Interviewer: What is the target?

Designer: It is a peptidase S9 prolyl oligopeptidase catalytic domain-containing protein from an Acidimicrobiaceae bacterium, possibly just one domain of it.

Interviewer: And the site? These are the sequences, the binder being a 64-residue minibinder.

Target: MLVEHAVGLAAGGGVWTVGFGVGGSVALCLAASQALVRGVGCLGSPATFDDWGLEPAAMLEAARHVGVIRNPEFPSSLSAWANEFGVLHPVQAATAMGPRPLLVVHGAEDDDVPLSDARQLADAAGASAELHVLPGAGHRLQADPRALALLVGWLERQGP

Starting binder: MRRRRVYPTLTLEELYRALDEEITRLAEDDDDDSVIIVIARLRDSNGFDLSIYTADTPSPFVFF

Designer: The binder's second strand pairs with the target strand around Trp16 and Val18. Its helix lies against target Leu148 and Val152, and its tail reaches target Glu84 and Leu88. Every structure here, and every verdict on whether binding rises, falls or holds, comes from computation rather than measurement.

Interviewer: The starting binder is our baseline, then. What does Pro60Ile do in its tail?

Designer: It is predicted to be very harmful. Pro60 nestles against target Glu84, Phe85 and Leu88, whereas the variant cannot be placed reliably. Isoleucine is hydrophobic too, so proline's compact ring or its restraint on the backbone probably matters.

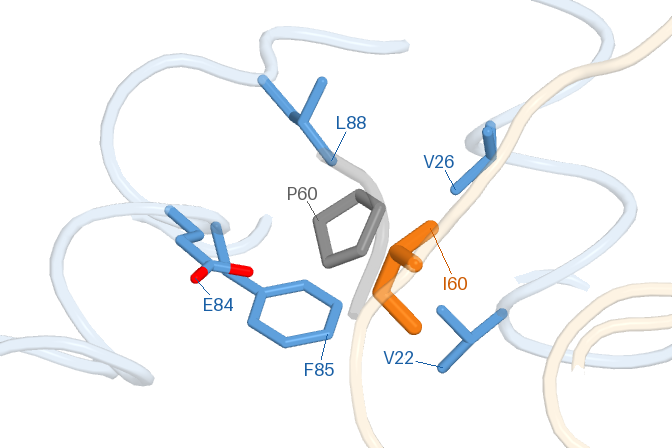
Pro60Ile laid onto the earlier pose near target Glu84, Phe85 and Leu88, with the old side chain gray, the new one orange and target residues blue. Throughout, dashed lines are the polar contacts of just the one model drawn; some don't hold up in repeat predictions, and the text doesn't count them.

Interviewer: What about Val38Ile/Arg41Tyr, both in the second strand?

Designer: That variant is inferior by the score. Val38 touches target Ala6, while Arg41 hydrogen-bonds to the backbone of target Gly14 and Leu155. Both replacements add bulk close to the backbone, but with no dependable pose, this pair alone cannot show which is responsible.

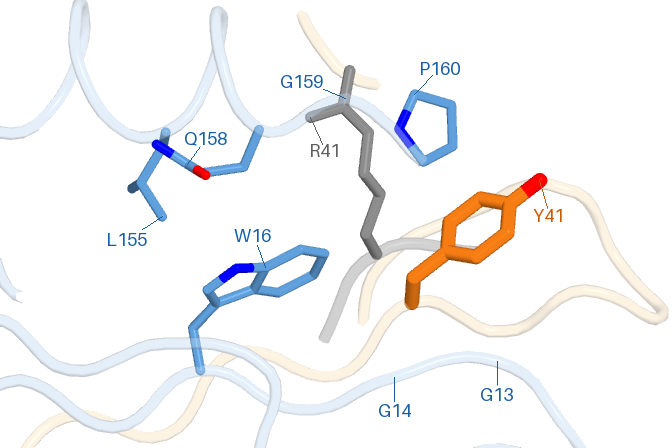
Arg41Tyr near target Gly14, Leu155, Gly159 and Pro160.

Interviewer: And Leu19Tyr, in the helix?

Designer: The prediction is that it is harmful. Leu19 rests on target Leu148, and the variant's placement is uncertain. A larger ring with a polar tip may fit that greasy surface poorly.

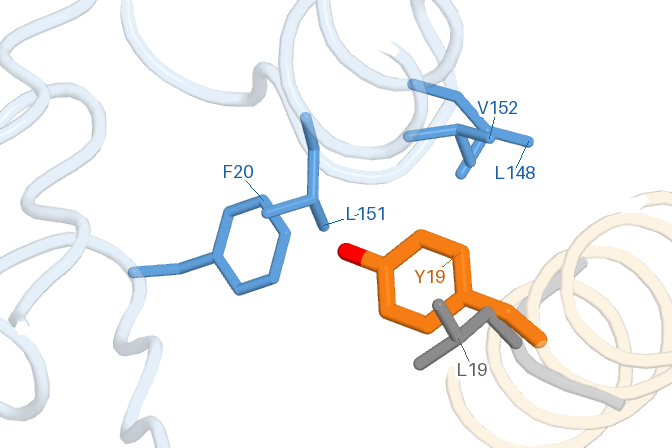
Leu19Tyr beside target Phe20, Leu148, Leu151 and Val152.

Interviewer: How does Asp29Trp/Phe64Ile fare?

Designer: It is predicted to be harmless, without being an improvement. Loop residue Asp29 only grazes target Arg70, whereas Trp29 makes a backbone hydrogen bond with target Arg140. At the tail's end, Phe64 covers target Cys29, Leu30 and Leu88, but isoleucine reaches only Leu30. Gain and loss may cancel, and the baseline stays.

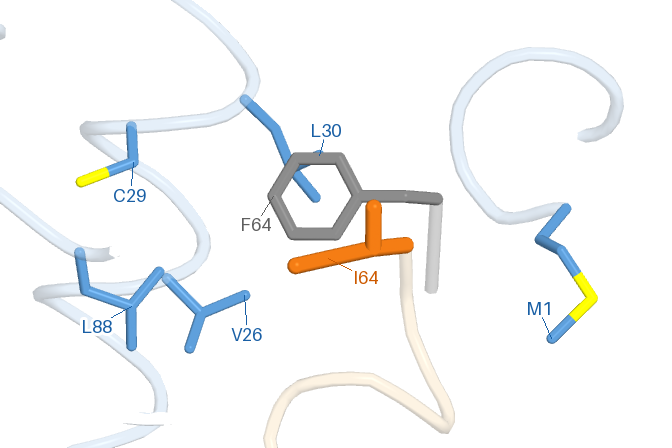
Phe64Ile near target Cys29, Leu30 and Leu88.

Interviewer: What happens with Met1Glu/Tyr53Met?

Designer: By the score it is far inferior, and no trustworthy pose emerges. Met1 at the binder's start and Tyr53 in its third strand both lean on target Leu2. A new charge and a lost ring could each disturb that hydrophobic cluster.

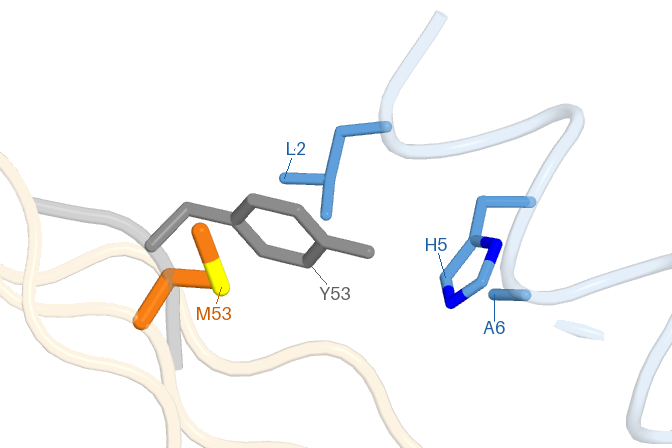
Tyr53Met near target Leu2, His5 and Ala6.

Interviewer: And Ile39Asn, in the second strand?

Designer: This mutation is predicted to be harmful. Ile39 pairs its backbone with target Trp16 and sets its side chain against target Leu155. The variant has no clear placement, plausibly because asparagine is polar and a poorer strand former.

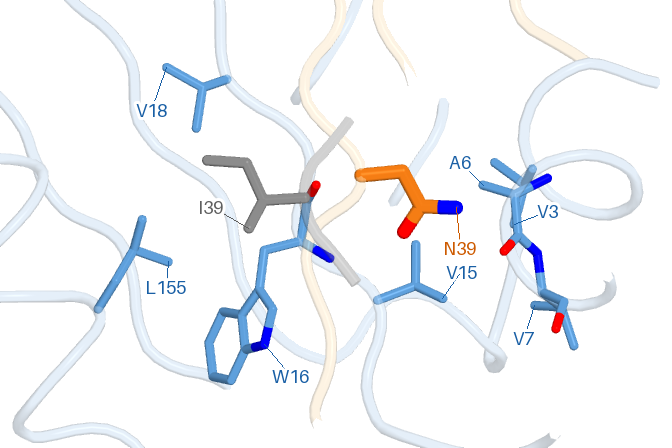
Ile39Asn laid onto the earlier pose near target Trp16, Val18 and Leu155.

Interviewer: What does Leu12Lys do to the helix?

Designer: It is superior by the score and becomes the baseline. Leu12 sits on target Val152 and Glu156, whereas lysine hydrogen-bonds to the backbone of Pro160, the target's last residue. Binder Tyr16 and Leu19 leave target Leu148, but binder Val35 gains backbone pairing with target Phe20, and binder Asp31 forms a salt bridge with target Arg70. The benefit may come from this wider resettling.

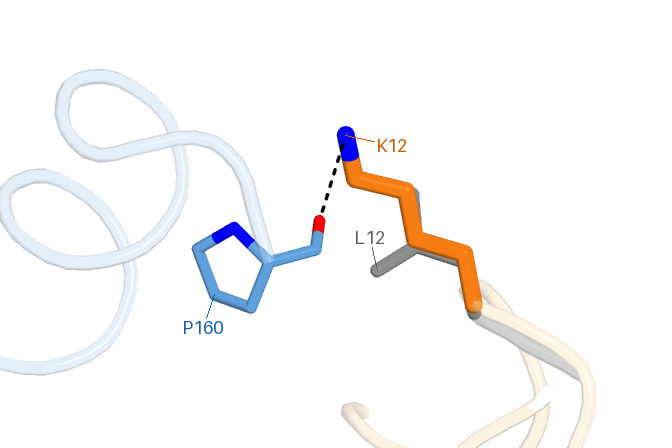
Leu12Lys near target Pro160, with the old binder laid onto the new pose.

Interviewer: Back in the tail, what about Phe61His?

Designer: The score is essentially level, so it is not kept. Both rings lie against target Glu84, and histidine adds a hydrogen bond to it. At a probably exposed spot, that bond may do little more than replace one to water.

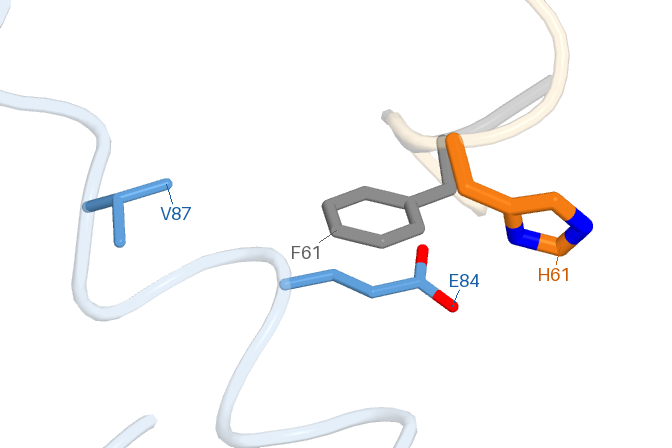
Phe61His beside target Glu84 and Val87.

Interviewer: How about Asp20Val/Val35Ile?

Designer: The pair is predicted to be helpful, and both mutations are carried forward. In the helix, valine replaces a charge against target Leu148, a better chemical match. In the strand, Ile35 keeps valine's contacts with target Phe20 and also reaches Gln142. Binder Tyr16 gains hydrogen bonds to the backbone of target Leu155 and Glu156. Neither mutation can be credited separately.

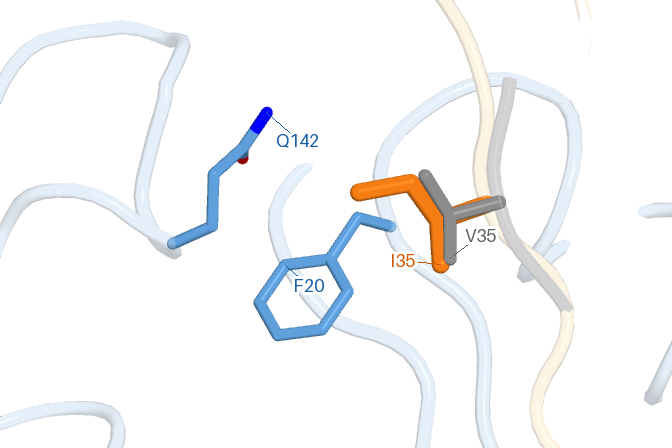
Val35Ile beside target Phe20 and Gln142.

Interviewer: And Phe61His on this baseline?

Designer: It is predicted to be harmless but no better, so phenylalanine stays. Phe61 now touches target Glu84 and Val87, and histidine retains only Glu84, suggesting that the Val87 contact counts for little.

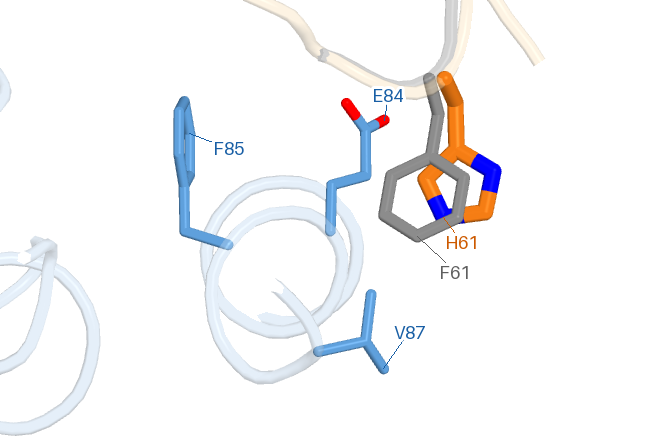
Phe61His near target Glu84, Phe85 and Val87.

Interviewer: What comes of Ile35Asn/Asp56His?

Designer: That variant is greatly inferior by the score, and its pose is unresolved. Ile35 pairs with and leans on target Phe20, while loop residue Asp56 merely brushes target Val68. Losing a hydrophobic strand residue seems the likelier cause, though the two are not separated.

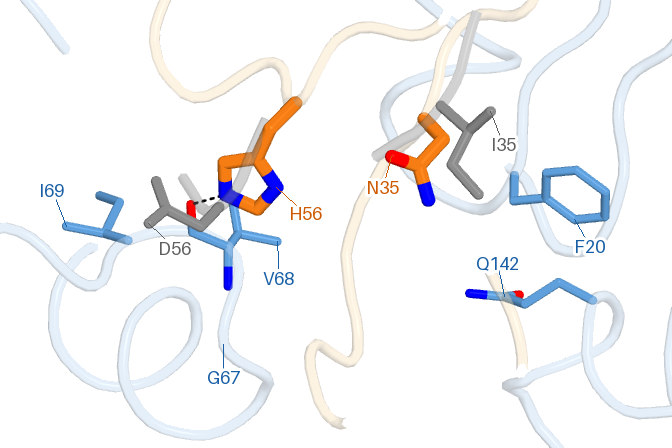
Ile35Asn/Asp56His with target Phe20, Val68, Ile69 and Gln142.

Interviewer: What if the helix takes Lys12Tyr?

Designer: That is predicted to be strongly harmful. Lys12 lies against target Pro160, but tyrosine settles on Val152 and Glu156, as leucine did. Binder Tyr16 loses its hydrogen bonds to target Leu155 and Glu156. A hydrophobic side chain here may pull the helix into a less favorable position.

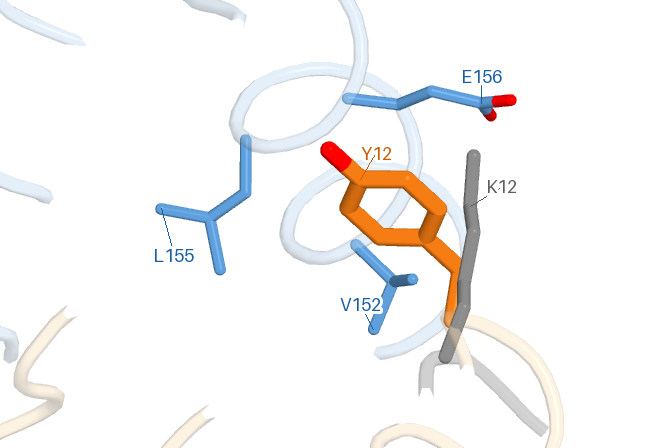
Lys12Tyr near target Val152, Leu155 and Glu156, with the old binder laid onto the new pose.

Interviewer: And Arg41His, in the second strand?

Designer: It is neither superior nor inferior by the score, and Arg41 remains. Histidine gives up arginine's hydrogen bond to target Gly159, but keeps the backbone pairing with Gly14 and adds one with Gly13. That pairing may matter more than the charge.

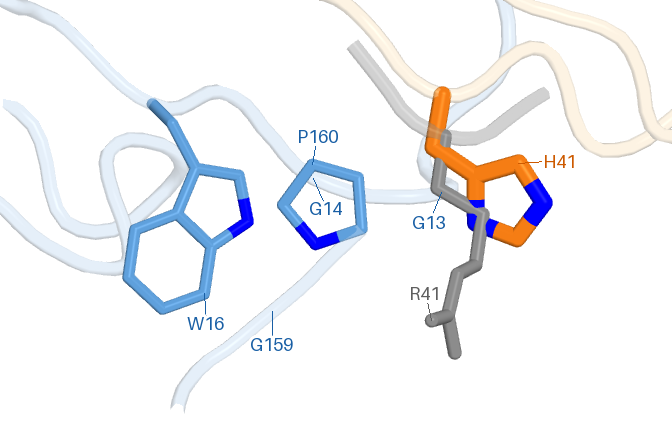
Arg41His near target Gly13, Gly14 and Gly159.

Interviewer: How does Lys12Arg compare with the baseline?

Designer: It is inferior by the score. Arginine loses lysine's contact with target Pro160 and finds no lasting partner, while binder Tyr16 loses its hydrogen bonds to the target backbone. Positive charge alone is apparently insufficient, and lysine's slimmer tip may fit better.

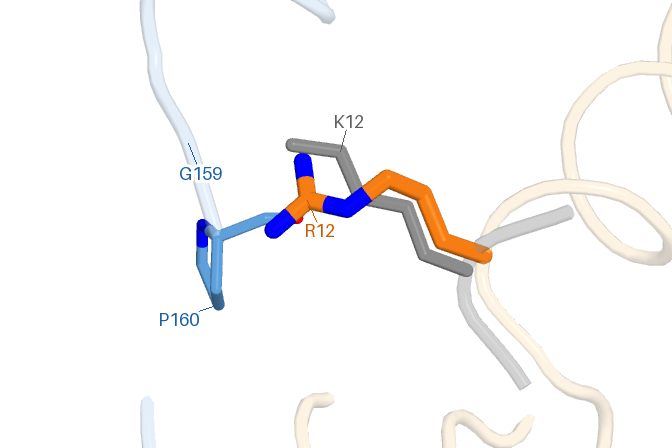
Lys12Arg near target Gly159 and Pro160.

Interviewer: What about Asp49Trp, in the third strand?

Designer: The mutation is predicted to be harmless, with no real gain, and is left out. Asp49 hardly reaches target Leu9, whereas tryptophan spreads over His5, Ala6 and Leu9. The contacts do not explain why that extra coverage brings nothing.

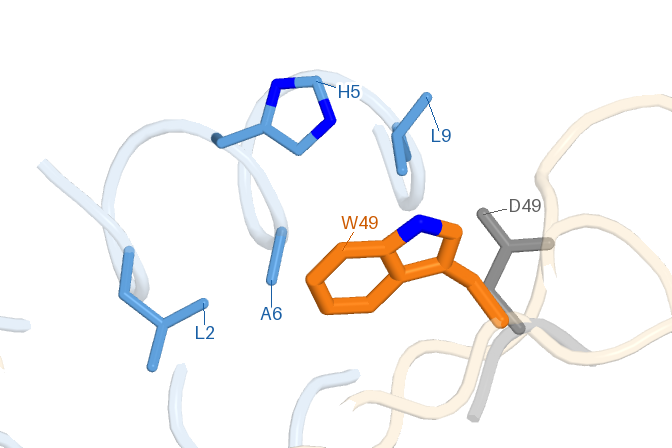
Asp49Trp beside target His5, Ala6 and Leu9.

Interviewer: And Val38Ile by itself?

Designer: By the score it is inferior by a wide margin. Val38 lightly touches target Ala6, Val15, Trp16 and Thr17. Isoleucine presses on Val15, the pose shifts, and binder Leu26 loses its backbone hydrogen bond with target Arg140. There may be no room for even one more carbon.

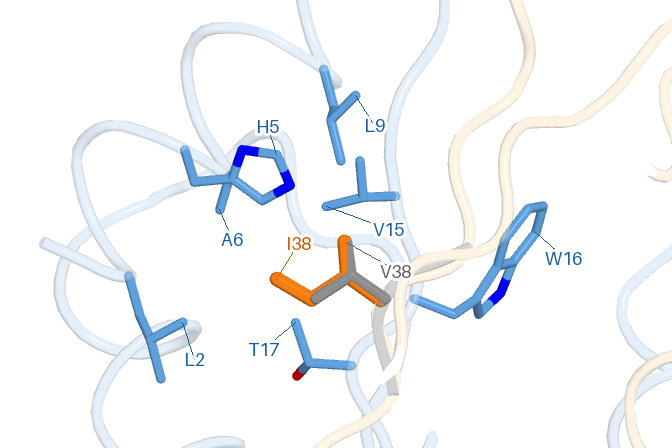
Val38Ile among target Ala6, Val15, Trp16 and Thr17.

Interviewer: What does Ile36Leu do in the same strand?

Designer: It is predicted to be helpful and joins the baseline. Isoleucine contacts target Gly23 and Val26, while leucine meets Ala27, and binder Phe63 takes up Gly23. The two residues are equal in size and both hydrophobic, so the different branching probably lets this corner fit better.

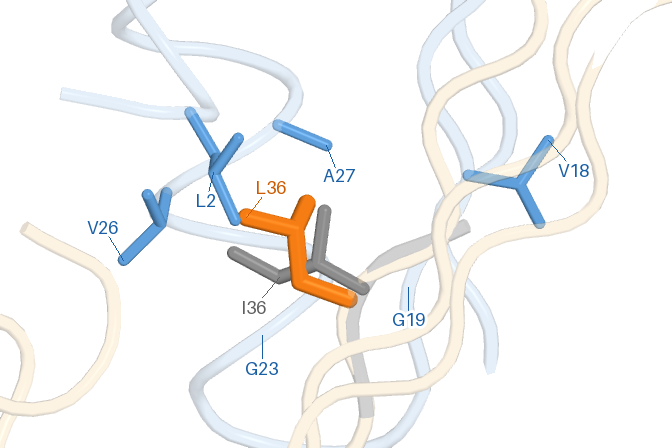
Ile36Leu near target Gly23, Val26 and Ala27.

Interviewer: What about Ala40Val/Arg43Lys?

Designer: Together they are predicted to be harmful. Ala40 only skims the target, but Val40 pairs with target Trp16 and touches Leu155, the baseline roles of binder Ile39, which suggests the strand slips. In the following loop, Lys43 loses arginine's contact with target Gly12. Binder Tyr16 also loses its bonds to the target backbone. Either mutation could contribute.

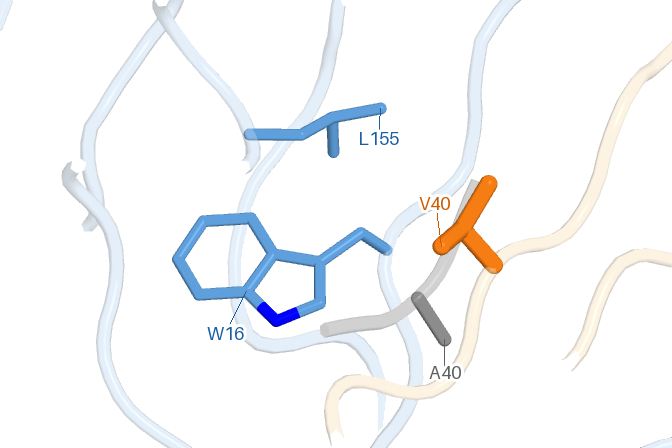
Ala40Val near target Trp16 and Leu155, with the old binder laid onto the new pose.

Interviewer: And Arg41Tyr alone?

Designer: It is inferior by the score. Tyrosine keeps the pairing with target Gly14 but trades the Gly159 hydrogen bond for contact with Pro160. Histidine loses that bond harmlessly, so the likelier problem is the larger ring disturbing binder Tyr16, which loses its bonds to target Leu155 and Pro160.

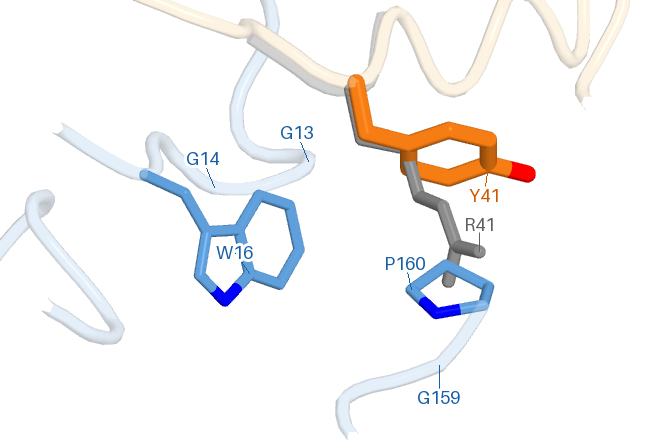
Arg41Tyr near target Gly13, Gly14, Gly159 and Pro160.

Interviewer: Which design is best overall?

Designer: The one with Leu12Lys/Asp20Val/Val35Ile/Ile36Leu. It is far superior to the start by the score, and its interface is modelled with confidence.

Final binder: MRRRRVYPTLTKEELYRALVEEITRLAEDDDDDSILIVIARLRDSNGFDLSIYTADTPSPFVFF

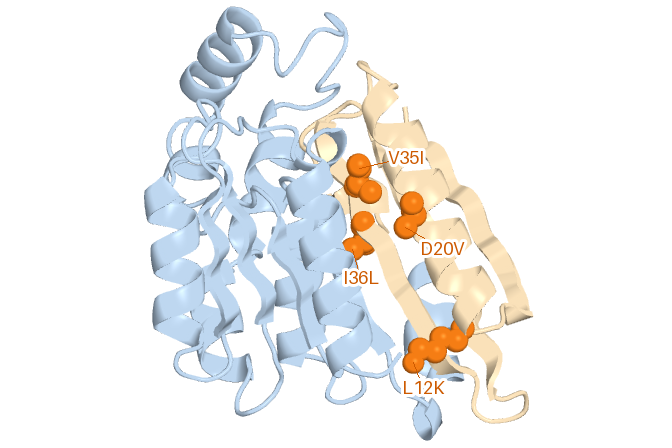
The final complex, with the target pale blue, the binder pale orange and side chains that differ from the start as orange spheres.

Interviewer: So what does this target want from a binder?

Designer: The predictions favor a strand whose positions 35, 37, 39 and 41 pair with target Phe20, Val18, Trp16 and Gly14. They prefer isoleucine at binder positions 35 and 39, leucine at 36, valine at 38, and arginine or histidine at 41.

In the binder's helix, they favor Lys12 beside target Pro160, Tyr16 bonding to the nearby target backbone, and hydrophobic Val20 and Ile23 over target Leu148. The following loop engages target Arg140 and Arg70, and the tail wants Pro60 against target Glu84, Phe85 and Leu88. Binder positions 49 and 61 appear more forgiving.

They argue against asparagine in place of the strand's isoleucines, extra bulk at 38, tyrosine at 12, 19 or 41, and arginine at 12. Added contacts alone bring no assured gain in predicted binding, and a change that unsettles the strand pairing or Tyr16 tends to cost more than it offers.